Scientist: The target is a bacterial ester cyclase: MESRRKRIVREFYEQVWDRQVVQLLPSMFHSEFTFRSSLNCTLVGYEEFSRYVQWLTSTLGDYATEIREVIEEGAQVCAKLRFEGEHRKVFFGHAPSNQRVWWDGVAIFTFDEDLVRDLWVLGDVYGLTRRMGGLSDAIEFTRSRGRSDKA

The starting binder is a nanobody: QVQLVESGGGLVQPGGSLRLSCAASGFTISGYAMGWYRQAPGKQRELVARFSFIGFAFYADSVKGRFTISGDNAKNTVYLQMNSLKPEDTAVYYCNALRGMSAADTELEQYWGQGTQVTVSS

In silico complex, binder last:
């Protein structure tokens, strides 16, 4: 049986993003919620977030979010996601290609009781922009023996 | 030290124009969502405009079409071009820098300037 918090996360992507039903936000999010988007835009509250949804879904037509996995621990829900849409307007400085673009990301929803207080999303902007032809292809992964990852 | 310093405020007649500037030091504006808020006497501070590097700009409905936010990364400065000014635009205008939380922290990184007064009156 899926928790209420996981159901809220699924409804958020289905209703707010896929269908632009932004009037549902007060039933899901605290009024002063903080948001970092998958594209590294930082926003606060319903009005800023709703305008961001409108901007992105007009820029990327037939916008869709695919939830790949949902994990919950404590007051946090983590979702593995793919975002996609048809490139219809200038995006990251690139003229519209009229092709579908996509990127992957991870979202962490922090709940205060039953409402989201913070939504933090890390998106693969490098992969997105590289596939749009915006970054140099000269970036190489350096193999360094003994180096540890930093997180 | 992070610092935001606004300038360009003043007294202007209805229908006039002003350009506000916000010079940032201690950080690079390209890493932040830069914005403008305003507060009139007896009212709550309200967001006027916010700009992100990906081409997204938010404008309050009351200023849409009249105000334009822009930035100059080389000068580390953000601007608010204010056209067709009305008496209801009278307020203290504050520059704001906003960056999303790090992976280790759920709080926003946010900085404010001291404000610059804009007065629109005949």
């Amino acid at each position: 049986m899926e928790s209420r918090r996981k159901r809220i996360v699924r409804e958020f992507y289905e209703q707010v993003w896929d269908r632009q039903v932004v009037q549902l936000l007060p039933s899901m999010f605290h009024s002063e919620f903080t948001f970092r988007s998958s594209l590294n835009c930082t926003l606060v509250g319903y009005e800023e977030f709703s305008r961001y949804v409108q901007w992105l879904t007009s820029t990327l037509g037939d916008y869709a979010t695919e939830i790949r996995e949902v994990i919950e621990e404590g007051a946090q829900v983590c979702a593995k996601l793919r975002f996609e849409g048809e490139h219809r307007k200038v995006f990251f400085g690139h003229a519209p290609s009229n092709q579908r673009v996509w990127w992957d990301g991870v979202a962490i929803f922090t709940f205060d009781e039953d409402l989201v207080r913070d939504l933090w999303v890390l998106g693969d902007v490098y992969g997105l922009t590289r596939r749009m032809g915006g970054l140099s292809d000269a970036i190489e992964f350096t193999r360094s023996r003994g180096r540890s990852d930093k997180a | 030290q992070v610092q935001l310093v606004e300038s360009g405020g003043g007294l202007v007649q209805p229908g006039g124009s002003l350009r506000l500037s916000c010079a940032a030091s201690g950080f690079t504006i390209s890493g932040y969502a830069m914005g403008w808020y305003r507060q009139a006497p007896g009212k709550q501070r309200e967001l006027v405009a916010r700009f992100s590097f990906i081409g997204f700009a938010f404008y309050a409905d009351s200023v849409k079409g009249r105000f334009t936010i822009s930035g100059d990364n080389a000068k580390n400065t953000v601007y608010l071009q204010m056209n067709s000014l009305k008496p209801e635009d009278t307020a203290v205008y504050y520059c704001n820098a906003l960056r999303g939380m790090s992976a280790a922290d759920t709080e926003l990184e946010q900085y404010w300037g001291q404000g610059t007064q804009v007065t629109v009156s005949s």

Where do they meet?

Colleague: Numbering each chain sequentially, the binder's CDR2 sets Ile54 and Phe56 against a largely hydrophobic patch including target Leu39, Cys41, Leu43 and Trp55. Binder Arg50 and Asp61 form salt bridges with Glu48 and Arg51 on a target helix, while CDR3 reaches target strand residues Thr34, Thr42 and Trp120. All structures and outcomes here are computational predictions, not measurements.

Scientist: True or false: I54V with G100S would boost affinity.

Colleague: True, predicted affinity rises, and this becomes the reference, the design that later steps build on and are compared with. Binder Val54 lets go of target Cys41, keeps Leu39, Trp55 and Phe92, and adds a backbone hydrogen bond with Phe92. In CDR3, Ser100 trades a backbone bond to target Thr42 for a hydrogen bond to Asn40, which binder Ser30 and Ser52 also engage. Either substitution could be responsible.

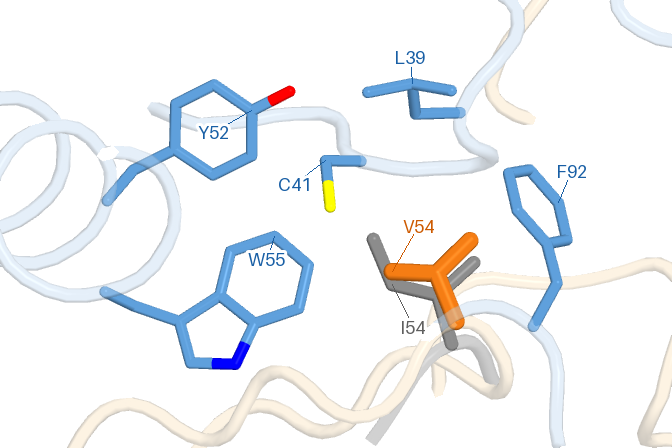
I54V, with the old side chain gray, the new one orange, and target residues including Leu39, Trp55 and Phe92 blue. These views use one predicted model apiece and draw its polar contacts as dashes; the text follows the consensus of the predictions, so the two can differ.

Scientist: What affinity change is expected for V54L with S102M?

Colleague: A decrease, so the reference stays. Binder Val54 sits in the hydrophobic patch, while Ser102 only grazes target Arg36 and Trp120. Both replacements are bulkier, but the variant cannot be placed reliably, so contacts cannot explain the loss.

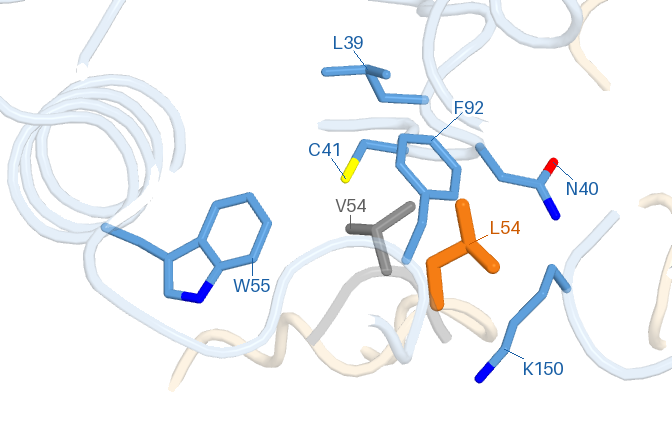
V54L among target Leu39, Cys41, Trp55 and Phe92.

Scientist: What's the binding verdict on A33S, S52Y and F53H?

Colleague: Favorable: stronger predicted binding, and a new reference. Binder Ser52 bonds to the backbone of target Leu39 and Asn40. The longer tyrosine instead lays its ring against target Cys41 and Leu43 and hydrogen-bonds to Glu48, suiting a nonpolar surface with a charged rim. Binder His53 bonds to the backbone of target Leu39 and rests on Asn40, whereas the reference's phenylalanine has no stable contact. Ser33, in CDR1, finds no lasting partner in the shifted pose.

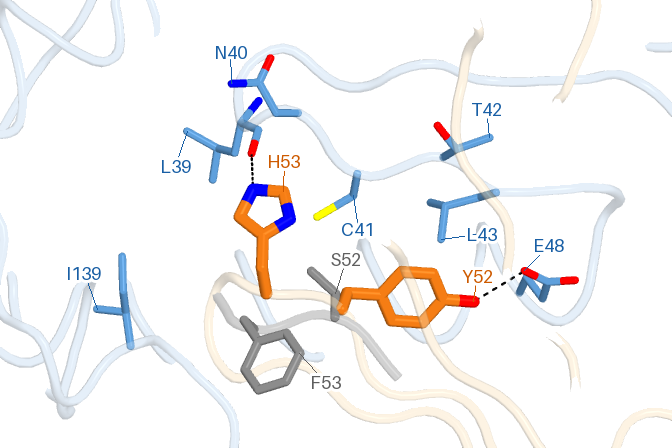
S52Y and F53H beside target Leu39, Asn40, Cys41, Leu43 and Glu48.

Scientist: True or false: F56Y with A103P would raise affinity.

Colleague: False; predicted affinity falls sharply. Binder Tyr56 keeps phenylalanine's contacts with target Arg51, Tyr52 and Trp55 and adds hydrogen bonds to that helix's backbone. Binder Pro103 stays against target Trp120 but loses alanine's backbone bond to it. Burying a hydroxyl may cost more than its bonds repay, though this step cannot separate the substitutions.

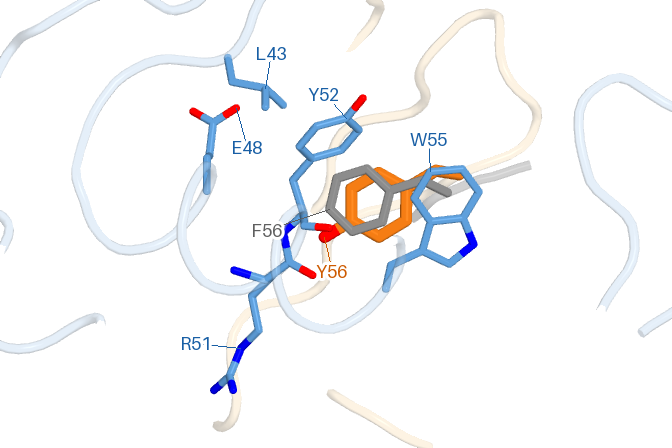
F56Y beside target Arg51, Tyr52 and Trp55.

Scientist: What change is expected from I29V with L98F?

Colleague: A decrease in affinity. Binder position 29, in CDR1, loses a faint contact with target Phe141. In CDR3, Phe98 leans on target Thr42 more fully than leucine does, and the pose shifts. The ring may displace the binder, but the contacts give no clear cause.

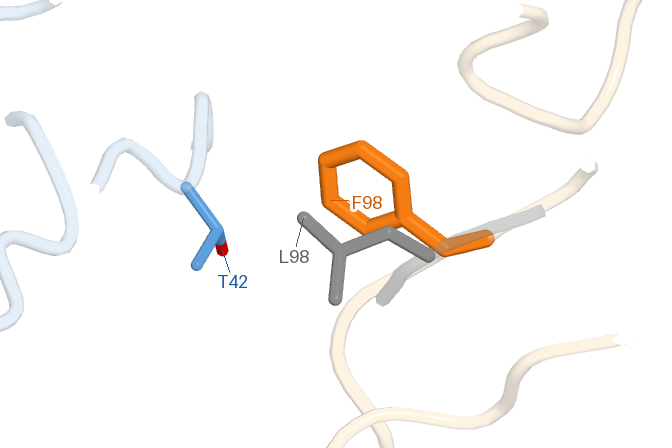
L98F next to target Thr42.

Scientist: What's the verdict on V54L, F58N and S100D?

Colleague: Unfavorable: much weaker predicted binding. Binder Leu54 touches the same residues as valine. Binder Phe58 spans target Glu47, Glu48 and Arg51, whereas asparagine holds only Arg51, albeit with a hydrogen bond. Binder Asp100 loses the bond that serine now makes to target Arg36, and forms no salt bridge in return. Either loss could matter.

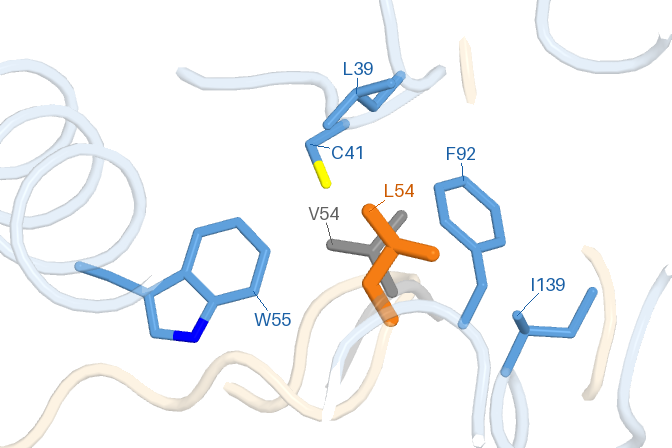
V54L with target Leu39, Cys41, Trp55, Phe92 and Ile139.

Scientist: True or false: H53W, F56Y and Y59F would strengthen binding.

Colleague: False; modelled affinity drops steeply. Binder Trp53 keeps histidine's contacts and adds target Phe92, and Phe59 retains the backbone bond to target Arg51. But the pose shifts, and binder Tyr56 loses target Arg51 and Tyr52, keeping only Trp55. Tyrosine at 56 again accompanies a large loss, suggesting that this spot prefers a plain ring.

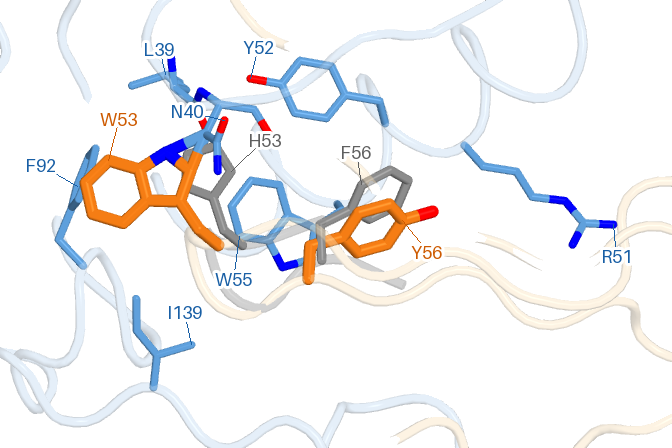
H53W and F56Y with target Leu39, Asn40, Arg51, Tyr52, Trp55 and Phe92.

Scientist: What should Y52L, H53F and V54I do to affinity?

Colleague: A large decrease is predicted. In the reference, binder Tyr52 bonds to target Glu48, His53 bonds to the backbone of target Leu39, and Val54 occupies the hydrophobic patch. The new side chains cannot hydrogen-bond, which may matter, but their placement is too uncertain to tell.

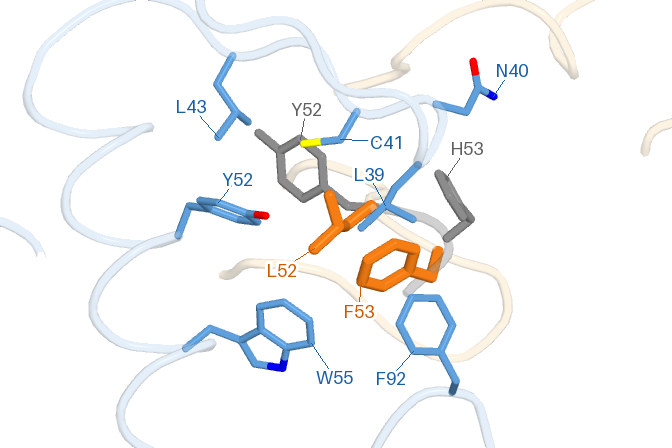
H53F and Y52L with target Leu39, Asn40, Cys41 and Leu43.

Scientist: And the verdict on M34P, V54A and Y59F?

Colleague: Unfavorable: weaker computed binding. Binder Pro34 loses methionine's contact with target Phe141. Binder Ala54 exchanges target Cys41 for Phe91 and a backbone bond with Phe92, while Phe59 keeps its bond and adds target Ser144. As the pose moves, binder Leu47 and Tyr52 lose their hold on target Glu48, perhaps outweighing those gains.

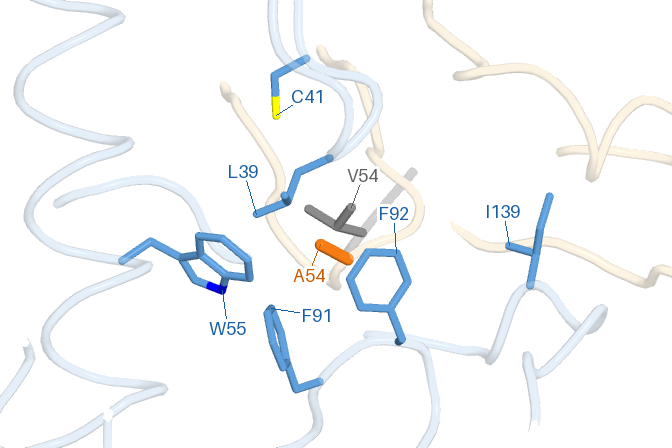
V54A among target Leu39, Cys41, Trp55, Phe91 and Phe92.

Scientist: True or false: F58P with A103G would improve affinity.

Colleague: False; predicted affinity goes down. Binder Pro58 gives up the ring's contacts with target Glu47, Glu48 and Arg51, and Gly103 merely brushes target Trp120, without alanine's backbone bond. Binder Leu47 and Tyr52 again lose target Glu48. A broad ring probably suits position 58 because even charged side chains have nonpolar stems to cover, though either substitution could contribute.

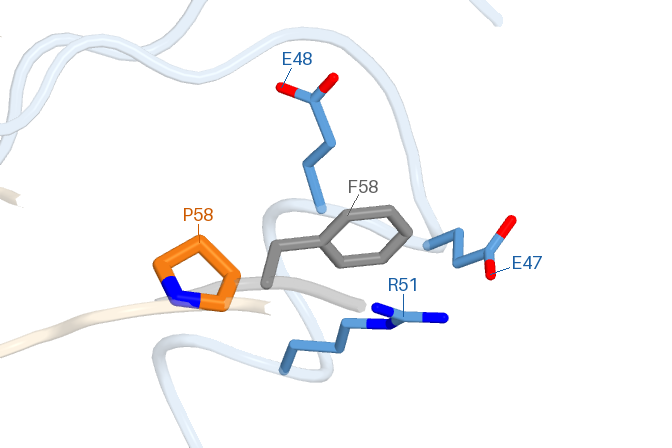
F58P opposite target Glu47, Glu48 and Arg51.

Scientist: What is the expected affinity change for Y52S alone?

Colleague: A large decrease. Binder Ser52 only skims target Asn40 and Cys41, losing the tyrosine's packing and its bond to target Glu48. Neighboring His53 also loses its bond to target Leu39. This reversal isolates binder Tyr52 as important, probably because one side chain provides both hydrophobic cover and a polar link to the helix.

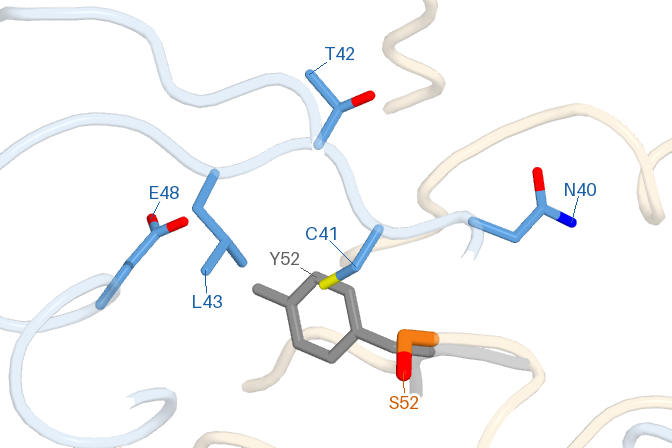
Y52S beside target Asn40, Cys41, Leu43 and Glu48.

Scientist: What's the binding verdict on R99G?

Colleague: Favorable: stronger predicted binding, and it becomes the reference. Arg99, in the binder's CDR3, has no consistent target partner, whereas glycine's backbone bonds to target Thr42. In the shifted pose, binder Ser33 also engages Thr42, and binder Arg50 settles against target Glu48. Some contacts with target Leu39, Cys41 and Trp120 go. Removing a bulky side chain plausibly lets the loop fit the strand more closely.

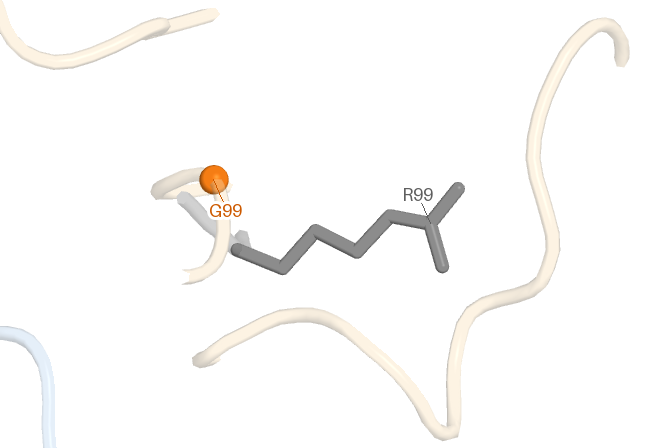
R99G, with no target residue near enough to be drawn.

Scientist: True or false: S33G would boost affinity.

Colleague: False; computed affinity declines. Binder Ser33 rests on target Thr42 and bonds to its backbone, while glycine does neither. The pose moves, and target Glu48 loses both its salt bridge with binder Arg50 and its bond with binder Tyr52. The small hydroxyl seems to help position the wider interface.

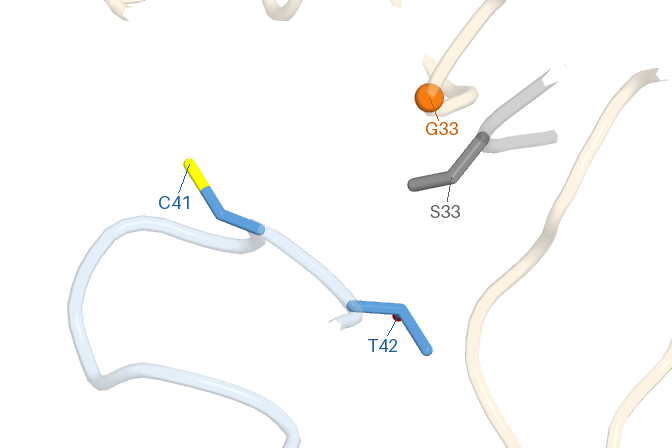
S33G beside target Cys41 and Thr42.

Scientist: What affinity change is expected for A103P alone?

Colleague: None to speak of, so the reference stays. Binder Pro103 turns alanine's glancing contact with target Trp120 into a backbone bond, while contacts with target Ser37, Asn40 and Thr42 are lost, perhaps cancelling the gain. This points toward F56Y as the cause of their earlier joint loss, although the reference has since changed.

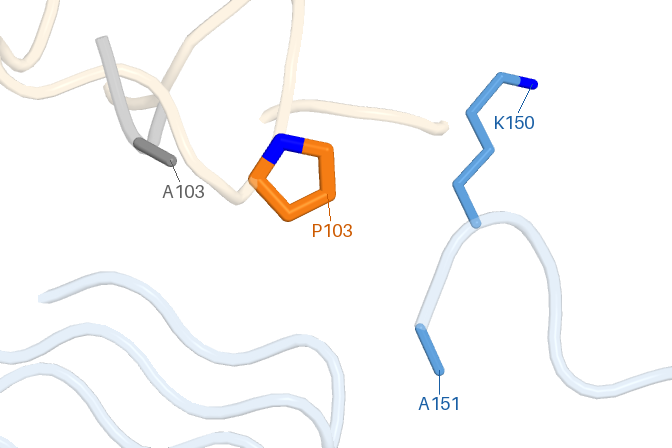
A103P, with the old binder laid onto the new pose, near target Lys150 and Ala151.

Scientist: What's the verdict on S33D?

Colleague: Unfavorable: weaker modelled binding. Binder Asp33 makes only light contact with target Asn40, Cys41 and Thr42, and serine's bond to the Thr42 backbone disappears. So does the salt bridge from binder Arg50 to target Glu48. Aspartate is charged and cannot donate a hydrogen bond as serine does, which may explain the mismatch.

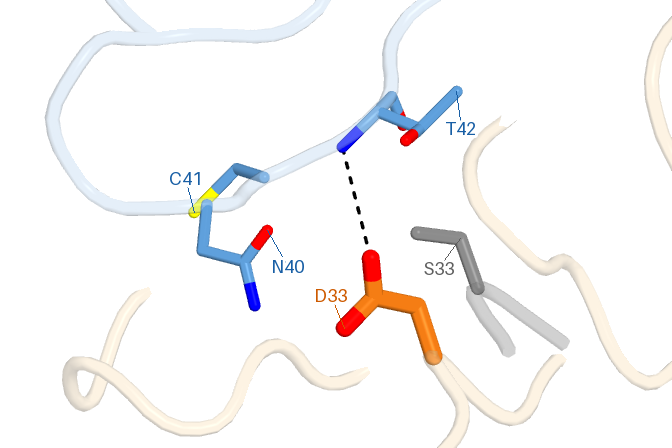
S33D beside target Asn40, Cys41 and Thr42.

Scientist: True or false: S30G with Y59F would increase affinity.

Colleague: False; predicted affinity stays about level, and neither is kept. Binder position 30 only grazes target Asn40 either way. Position 59 bonds to target Arg51 through its own backbone, so the tyrosine hydroxyl appears dispensable.

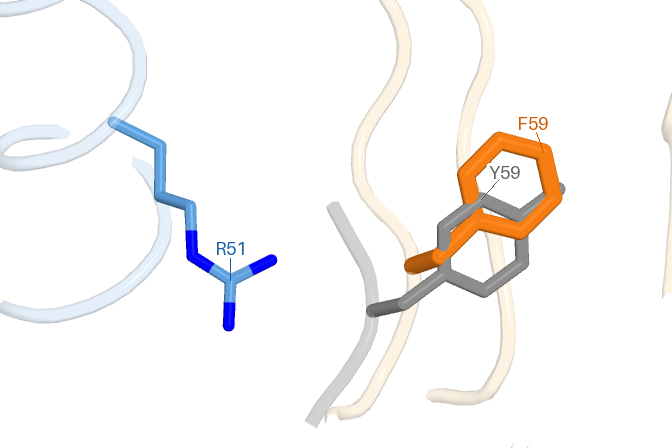
Y59F next to target Arg51.

Scientist: What change is expected for S33R?

Colleague: A large decrease in affinity. No reliable arrangement of the complex emerges, so the new contacts are unknown. A long, charged arginine probably cannot fit where binder Ser33 meets target Thr42.

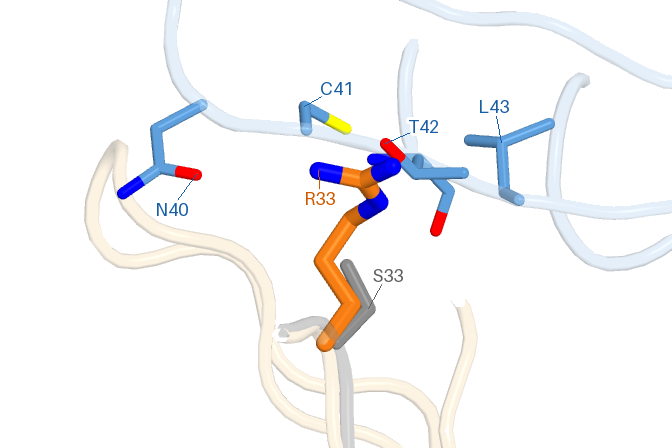
S33R, laid onto the earlier design's pose, with target Asn40, Cys41, Thr42 and Leu43.

Scientist: What's the binding verdict on S33N with F56K?

Colleague: Unfavorable: far weaker predicted binding, again without a trustworthy pose. Asparagine replaces the serine bonded to target Thr42, and lysine puts a charge where binder Phe56 meets target Cys41, Arg51, Tyr52 and Trp55. Crowding, lost aromatic packing or repulsion from Arg51 could each contribute.

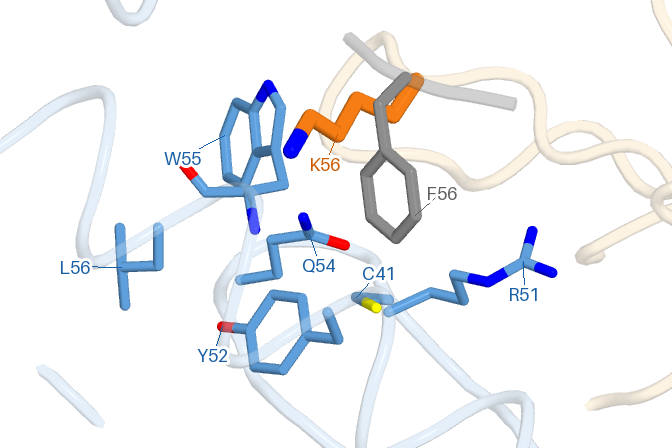
F56K, laid onto the earlier design's pose, with target Cys41, Arg51, Tyr52 and Trp55.

Scientist: Which design comes out best overall?

Colleague: The one carrying A33S, S52Y, F53H, I54V, R99G and G100S, which has a confidently modelled interface and is predicted to bind far better than the start: QVQLVESGGGLVQPGGSLRLSCAASGFTISGYSMGWYRQAPGKQRELVARFYHVGFAFYADSVKGRFTISGDNAKNTVYLQMNSLKPEDTAVYYCNALGSMSAADTELEQYWGQGTQVTVSS

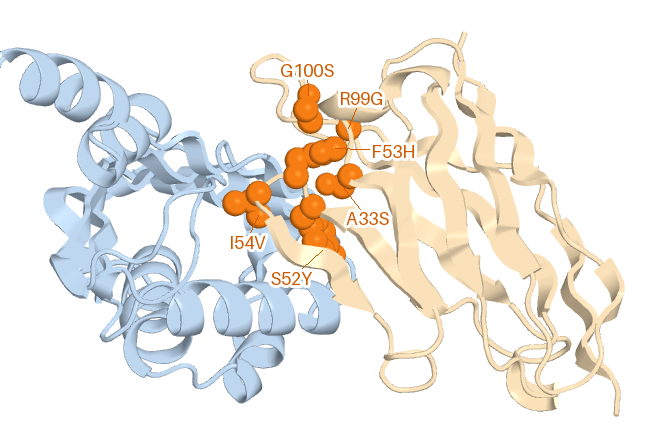
The whole final complex, with the target pale blue, the binder pale orange, and side chains that differ from the start as orange spheres.

Scientist: So what does this target want from a binder?

Colleague: The predictions favor an aromatic CDR2: Tyr52 covering target Cys41 and Leu43 while bonding to Glu48, and Phe56 and Phe58 lying along the target helix. Binder His53 meets target Asn40, and compact Val54 meets target Leu39 and Trp55, though of these positions only 52 is tested alone. Binder Arg50 and Asp61 supply complementary charges, and Met101 nestles against target Trp120 and its neighbors.

Near target Thr42, the predictions favor small binder residues: serine at 33 for its hydroxyl, and glycine at 99. They disfavor glycine or charge at 33 and serine in place of binder Tyr52. Less certainly, they argue against polar groups at 56, removing the ring at 58, and any substitution that loosens the hold on target Glu48.